A histidine on an otherwise largely nonpolar helix face marked this site on the target, an SDR family NAD(P)-dependent oxidoreductase from Pseudomonadota. The starting 71-residue minibinder laid its helix against that face and paired its first strand with a target strand.

Target sequence: MVIATGMLSGPTGAPEKRLADLNAAHMAASFTINTIGPALALAHFSQLLPKNEHGVLAVLSAKVGSIGDNRLGGWYSYRASKAALNMLLKTASIEIARTHPKAVLAALHPGTVDSALSAPFRGAQIGRRPTDAARDLLAVLDGLQPQDSGGFWAYDGKRLPW

Starting binder: DNRRWLVARLDFDLRKGIVTFRVFVVYRDGNQKLVHVMIFRGVKLRQYGSLVNEFARYVKRNYEALLRSWQ

Predicted starting complex, target first:
């Protein structure tokens, strides 16, 4: 049985261009929406994983949250909130592996729609391509094995650095 | 159950104060159908965590029914 969760809402303010643009309220909103919400759902839904069978639980993150891949800078709150989600997912994967040896926890990068701060599933309301995006992400998850748990993956199947 | 996925979608439109939680059943071909929705209005940022917990508890309690609503 598989549970995937995702956050489609991004920060409501403009992404920061400079260090001086940091704003406590915008940062708090970014972490609440992009980190805390998904983390709480992750904690609850981890309880649905079968103990001795293959089970997958995934969260939607973003490539810009990769510390190892960060070359451009900017977008301080958004990048930080997704990196924090990645850390929470990794930490959860270490714990769950002790009790659920066949479980897989994964963070996913849903694609190139990050400028709109939307996940593929946000567009599923009307768009003709949401099924393609969902199919790509689910194909990645179908290919993951227990040894892959605690990984960060792109929609095209590539593993991303933290 | 490799043929079906349960997807929870969490949306918070902070400008409008509207929180929308959706549950989809998604098939391997990407076909998906909405099986549950919760909408909360007048939401302040500080309330979001408690709403996520409420939604997650509902999904846990009704997990099998949500999957079977499709059969």
């Amino acid at each position: 049985m598989v549970i995937a969760t995702g956050m489609l809402s991004g920060p409501t303010g403009a992404p920061e261009k400079r260090l001086a643009d940091l704003n406590a309220a915008h940062m708090a909103a970014s972490f609440t929406i992009n980190t805390i919400g998904p983390a709480l759902a992750l904690a609850h839904f981890s309880q649905l994983l079968p103990k001795n069978e293959h089970g997958v639980l995934a969260v939607l993150s973003a490539k810009v949250g990769s510390i190892g891949d960060n070359r451009l800078g900017g977008w301080y709150s958004y990048r930080a909130s997704k990196a924090a989600l990645n850390m929470l997912l990794k930490t959860a994967s270490i714990e769950i592996a002790r009790t659920h040896p066949k479980a897989v926890l994964a963070a996913l990068h849903p694609g190139t729609v990050d400028s709109a701060l939307s996940a593929p599933f946000r567009g599923a309301q009307i768009g003709r391509r949401p099924t393609d995006a969902a199919r790509d992400l689910l194909a990645v998850l179908d290919g993951l094995q227990p040894q892959d748990s605690g990984g960060f993956w792109a929609y095209d199947g590539k593993r991303l650095p933290w | 159950d490799n043929r079906r996925w349960l997807v929870a979608r969490l949306d918070f439109d902070l400008r409008k104060g509207i929180v929308t939680f959706r549950v989809f059943v998604v098939y391997r071909d990407g076909n998906q159908k909405l099986v549950h929705v919760m909408i909360f209005r007048g939401v302040k940022l500080r309330q979001y965590g408690s709403l996520v917990n409420e939604f997650a508890r509902y999904v846990k309690r009704n997990y099998e029914a949500l999957l079977r609503s499709w059969q």

All structures and outcomes here were computed, not measured. Each design was made from the best design so far, and substitutions always refer to the binder.

Design 1 combined Arg9His, Arg22Asn, Asp29Ala and Lys60Arg. Arg9 had touched target Leu8, Lys60 had hydrogen-bonded to target His44 and Gln47, and the others had made little or no contact. It scored level with the start and was set aside. His9 met target Ser118, while Arg60 kept the His44 bond, suggesting that either long cation could serve there.

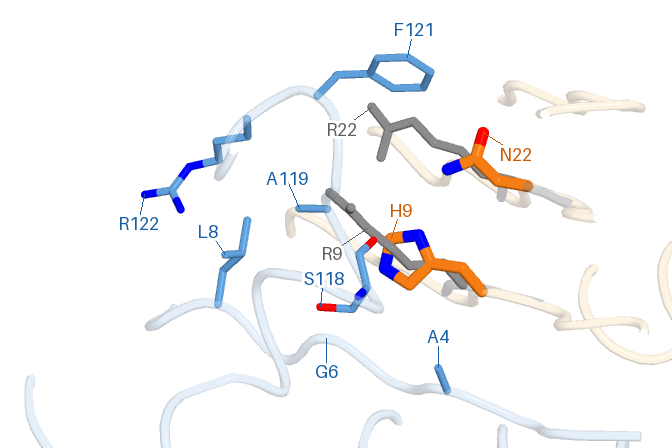
Arg9His and Arg22Asn with target Leu8 and Ser118, showing old side chains in gray, new ones in orange and target residues in blue. Each close-up shows one of several predicted models, with close polar atoms joined by dashes; the discussion ignores those that don't recur across predictions.

Design 2 made Val52Trp and Val59Lys in the helix, where Val52 had rested on target Gly37 and Ala41, and Val59 on target Phe45. Computed binding went down sharply, and the binder could not be placed reliably. The indole may have crowded the closely set helices, or the lysine may have buried a charge.

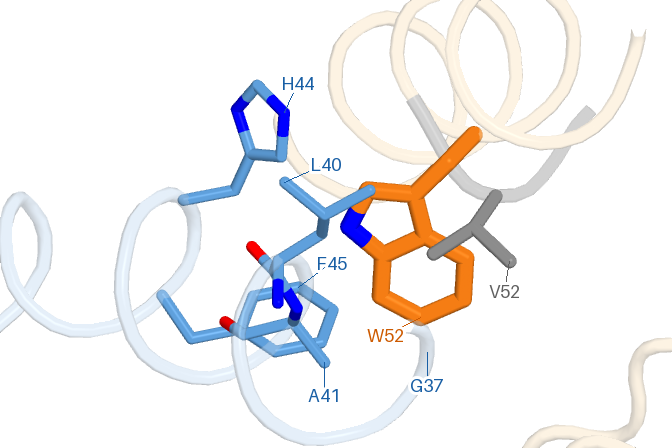
Val52Trp with target Gly37, Ala41 and Phe45.

In design 3, Phe12Val and Leu67Asp replaced residues touching target Ile33 and Met1, respectively. A predicted gain made this the best design so far. Both contacts survived, and binder Leu14 also reached Ile33. The smaller valine perhaps made room for it, although neither substitution was tested alone.

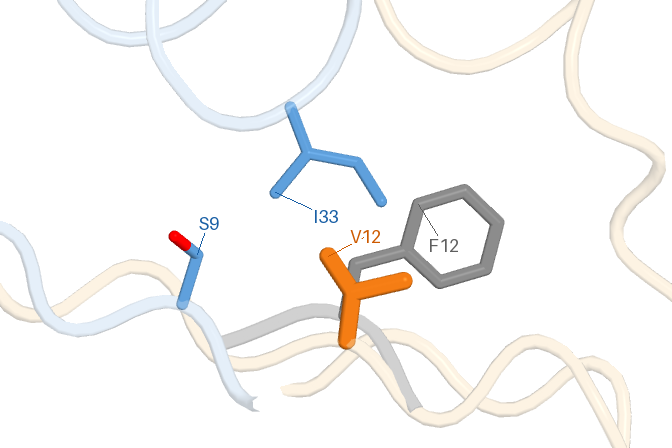
Phe12Val with target Ser9 and Ile33.

Design 4 introduced Leu6Glu and Asp11Lys. The Leu6 backbone had bonded to target Ala4, and Asp11 had grazed target Leu8. It scored below design 3. Glu6 paired with target Val2 instead, and binder Ala8 lost target Phe45, so the altered charges may have unsettled the strand's packing.

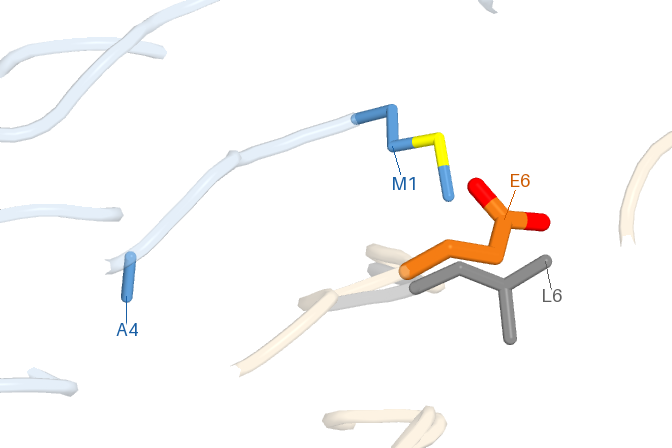
Leu6Glu with target Met1 and Ala4.

Design 5 carried Leu14Met and Phe55Met. Leu14 had leaned on target Ile33, while Phe55 had only brushed target Phe45. The pair was expected to reduce affinity greatly. No dependable complex emerged to explain why, though Phe55 may have supported the binder's own core.

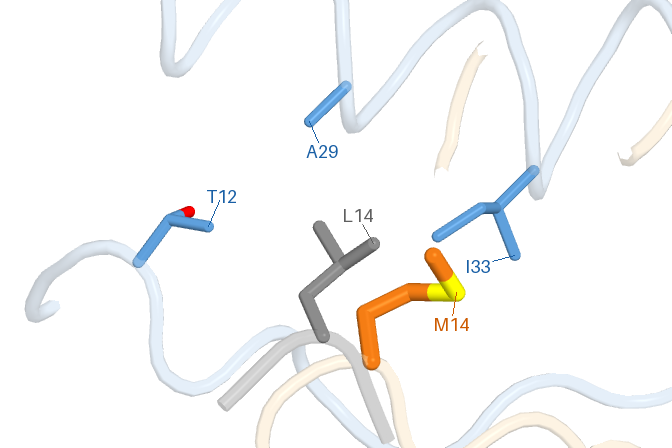
Leu14Met with target Thr12, Ala29 and Ile33.

Design 6 tried Ala8Glu and Leu14Lys. Ala8 had paired with the backbone of target Gly6 and faced target Phe45, and Leu14 had covered target Ile33. The predicted loss was large. The binder took a different position, with neither new residue in steady contact, plausibly because charges suited these nonpolar surfaces poorly.

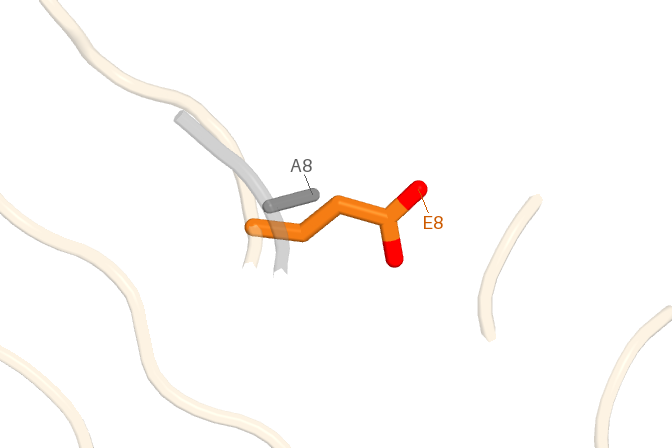
Ala8Glu, with the earlier binder superposed on the variant.

Design 7 brought together Arg3Gln, Leu6Phe, Leu45Phe and Lys60Ser. On the target, Arg3 had formed a salt bridge with Asp142, Leu6 had paired with Ala4, Leu45 had touched Ala29 and Thr32, and Lys60 had bonded to His44 and Gln47. It scored far below design 3, with no trustworthy placement. Removing polar anchors from both sides of the interface was one possible cause.

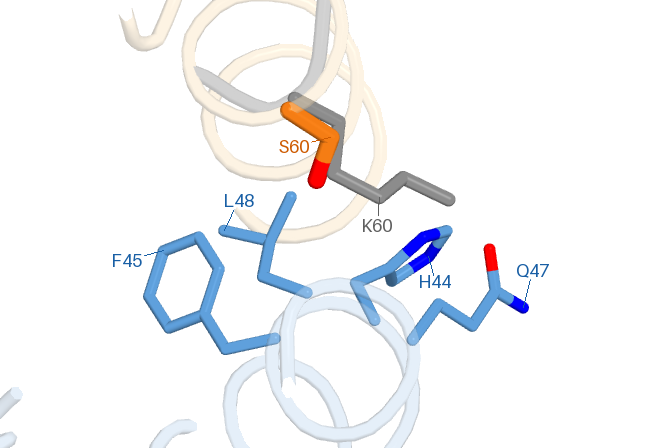
Lys60Ser with target His44, Gln47 and Leu48.

Design 8 made Arg28Ser and Gln32Ser. Arg28 had formed a salt bridge with target Asp142, and Gln32 had skimmed target Pro130 and Ala134. Computed binding went up, and both serines were carried forward. The bridge disappeared, but binder Val12 gained backbone hydrogen bonds to target Gly6 and Leu8, and binder Asp13 touched that leucine. Trimming the long side chains may have let the first strand settle differently.

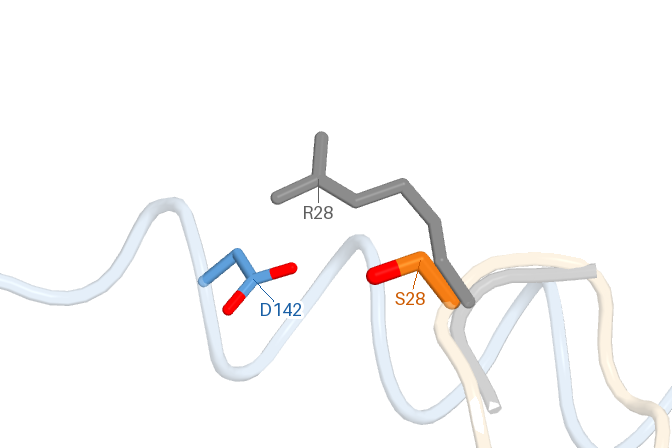
Arg28Ser with target Asp142.

Design 9 combined Leu10Gln, Val12Tyr, Tyr27Lys and the reversion Asp67Leu. Leu10 and Val12 had paired with the target backbone while touching its Thr5 and Ile33, respectively. Tyr27 had grazed target Leu138, and Asp67 by then lacked a steady partner. The set was expected to enhance affinity and became the best design so far. Gln10 kept its backbone bonds, whereas Tyr12 kept only the Ile33 contact. A new salt bridge from binder Asp11 to target Arg122 may have outweighed some lost packing, but no single substitution could be credited.

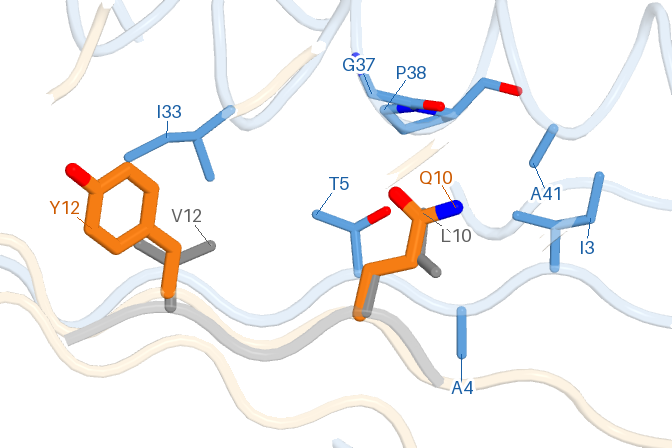
Leu10Gln and Val12Tyr with target Ala4, Thr5 and Ile33.

Design 10 introduced Gln10Arg, Phe24Met, Leu45Phe and Val59Tyr. On the target, Gln10 had paired with Ala4 and Gly6, Phe24 had covered Ser118 through Pro120, Leu45 had met Ala29 and Thr32, and Val59 had met Phe45. It scored far below design 9. The three enlarged residues reached more of the target, but Arg10 lost the Gly6 bond, Met24 had no steady contact, and binder Val7 left target Pro120 and Phe121. Releasing that loop probably cost more than the added packing returned.

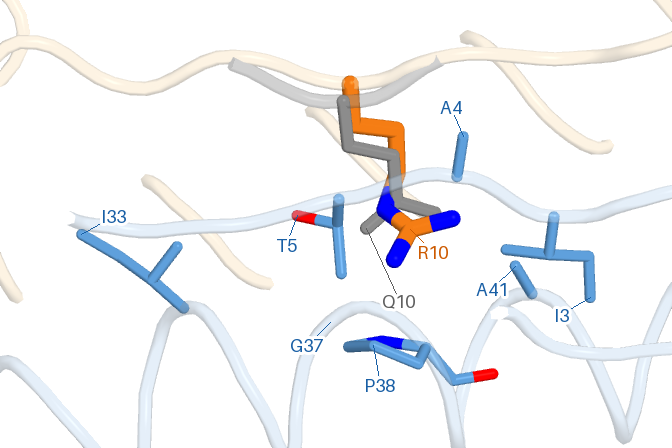
Gln10Arg with target Ala4, Thr5, Gly37 and Pro38.

In design 11, Arg3Glu and Val26Ala changed the salt-bridge partner of target Asp142 and a valine touching target Pro120 and Leu138. Computed binding went down. Glu3 put a negative charge beside Asp142, and Ala26 scarcely reached Leu138, so repulsion, lost packing or both were likely responsible.

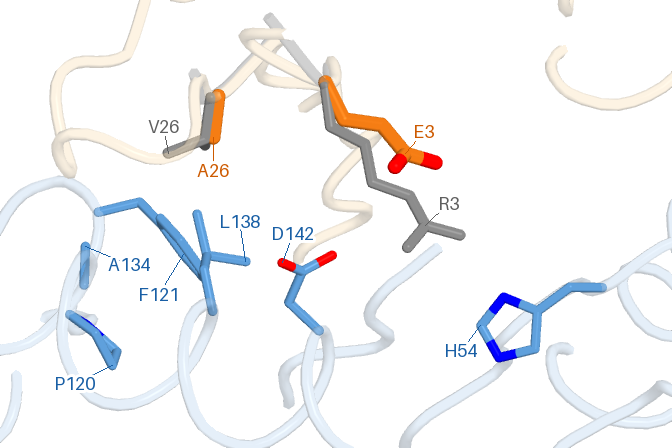
Val26Ala and Arg3Glu with target Pro120, Leu138 and Asp142.

Design 12 carried Trp5Ala, Ala8Tyr, Asp13Val and Gly30Asn. Trp5 had nestled among target Val56, Leu138, Leu141 and Asp142, and Ala8 had faced target Phe45 from the paired strand. The others had made little or no contact. A large predicted loss followed, without a reliable complex. Emptying the tryptophan's pocket or forcing a ring against Phe45 could each have contributed.

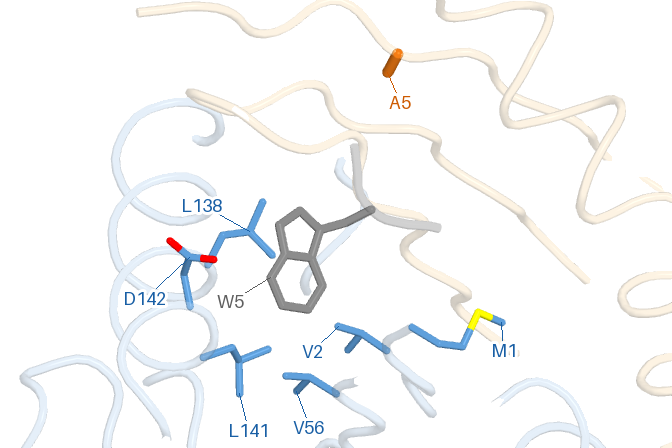
Trp5Ala, overlaid on the earlier design's pose, with target Val56, Leu138 and Leu141.

Design 13 tried Arg15Leu and Asn53His. Arg15 had brushed target Gly10, and Asn53 had hydrogen-bonded to target His44. Computed binding was essentially unchanged, so design 9 stayed. Leu15 found no steady partner, while His53 kept the bond and touched target Leu40, apparently filling the same polar role.

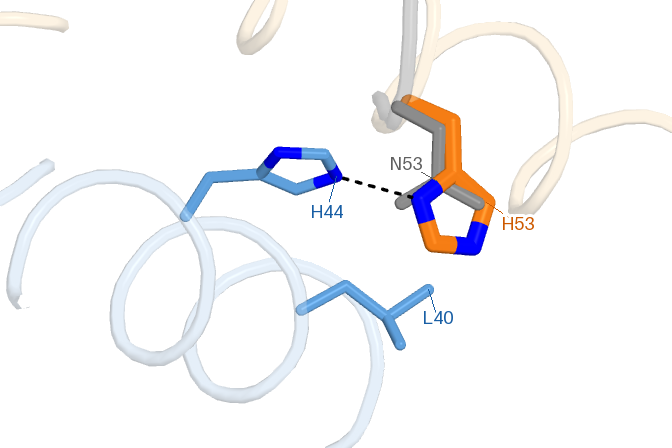
Asn53His with target Leu40 and His44.

Design 14 made Leu6Tyr, Ser32Asn, Tyr48Ser and Val52Phe. On the target, Leu6 had contacted Met1 and Val2, Ser32 had touched Pro120, Tyr48 had covered Thr32 and Ile33, and Val52 had sat on Gly37. It scored far below the best design so far and could not be positioned with confidence. As in design 2, a ring at binder position 52 may not have fitted, though losing Tyr48 was also suspect.

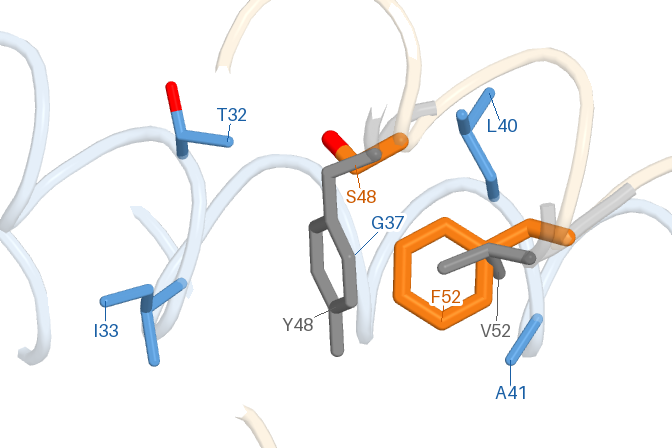
Val52Phe and Tyr48Ser with target Thr32, Ile33 and Gly37.

Design 15 combined Gln10Leu, Tyr12Phe, Lys27Asp and Lys60Arg. On the target, Gln10 had paired with Ala4 and Gly6, Tyr12 had touched Ile33, Lys27 had grazed Leu138, and Lys60 had bonded to His44 and Gln47. No clear gain or loss was predicted, and the set was not kept. Leu10 still bonded to Ala4, Phe12 met Ile33 and Arg60 bonded to Gln47, which seemed to preserve enough of the interface.

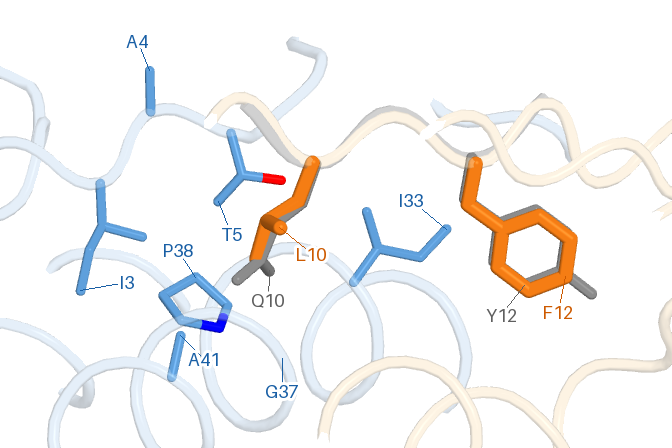
Gln10Leu and Tyr12Phe with target Ala4 and Ile33.

Design 16 introduced Leu6Val, Phe24Val, Val26Arg and Val52Tyr. Leu6 had paired with target Val2, Phe24 and Val26 had shared target Pro120, and Val52 had faced target Gly37. Computed binding fell steeply. The binder moved, leaving none of the new residues in steady contact. Bulk at position 52 and disrupted nonpolar packing on the target loop were both plausible causes.

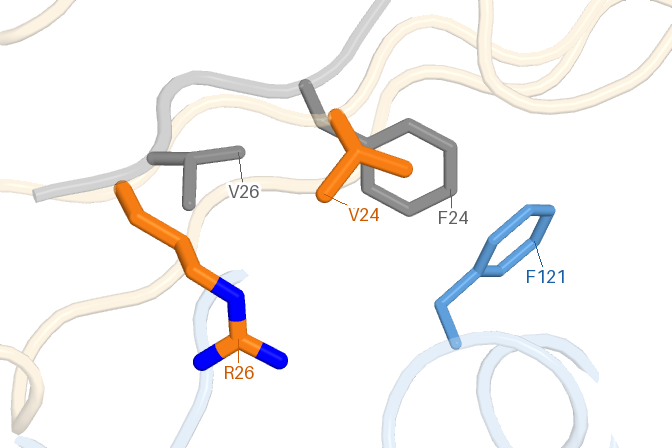
Phe24Val and Val26Arg with target Phe121, the earlier binder superposed on the variant.

Design 9 was the best overall, scoring far above the start with a confidently predicted interface. Its net substitutions were Leu10Gln, Phe12Tyr, Tyr27Lys, Arg28Ser and Gln32Ser.

Final binder: DNRRWLVARQDYDLRKGIVTFRVFVVKSDGNSKLVHVMIFRGVKLRQYGSLVNEFARYVKRNYEALLRSWQ

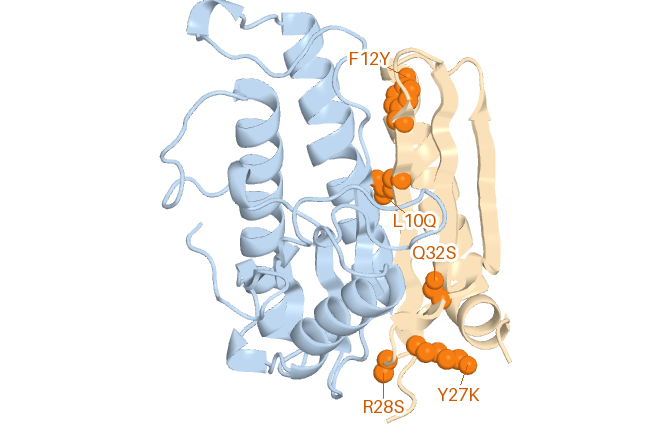
The whole final complex, with the target pale blue, the binder pale orange and side chains differing from the start as orange spheres.

The predictions favored a binder strand whose positions 6, 8 and 10 paired with the backbone of target Val2, Ala4 and Gly6. Side-chain preferences were less certain, because substitutions always came in groups. They pointed to a large aromatic at binder position 5 near target Leu138 and Leu141, a small residue at 8 beside target Phe45, and nonpolar residues at 24 and 26 against target Pro120. The favored helix set Leu45 and Tyr48 around target Thr32, with compact Val52 and Val59 against target Gly37 and Phe45.

At the rim, the predictions favored a cation at binder position 3 for target Asp142, an anion at 11 for target Arg122, and hydrogen-bonding residues near target His44 and Gln47, namely asparagine or histidine at 53 and lysine or arginine at 60. Short serines suited 28 and 32. The features to avoid, each seen only in lower-scoring designs, were aromatic rings at 52, bulk or charge at 8 and 59, and smaller side chains at 5, 24, 26 and 48.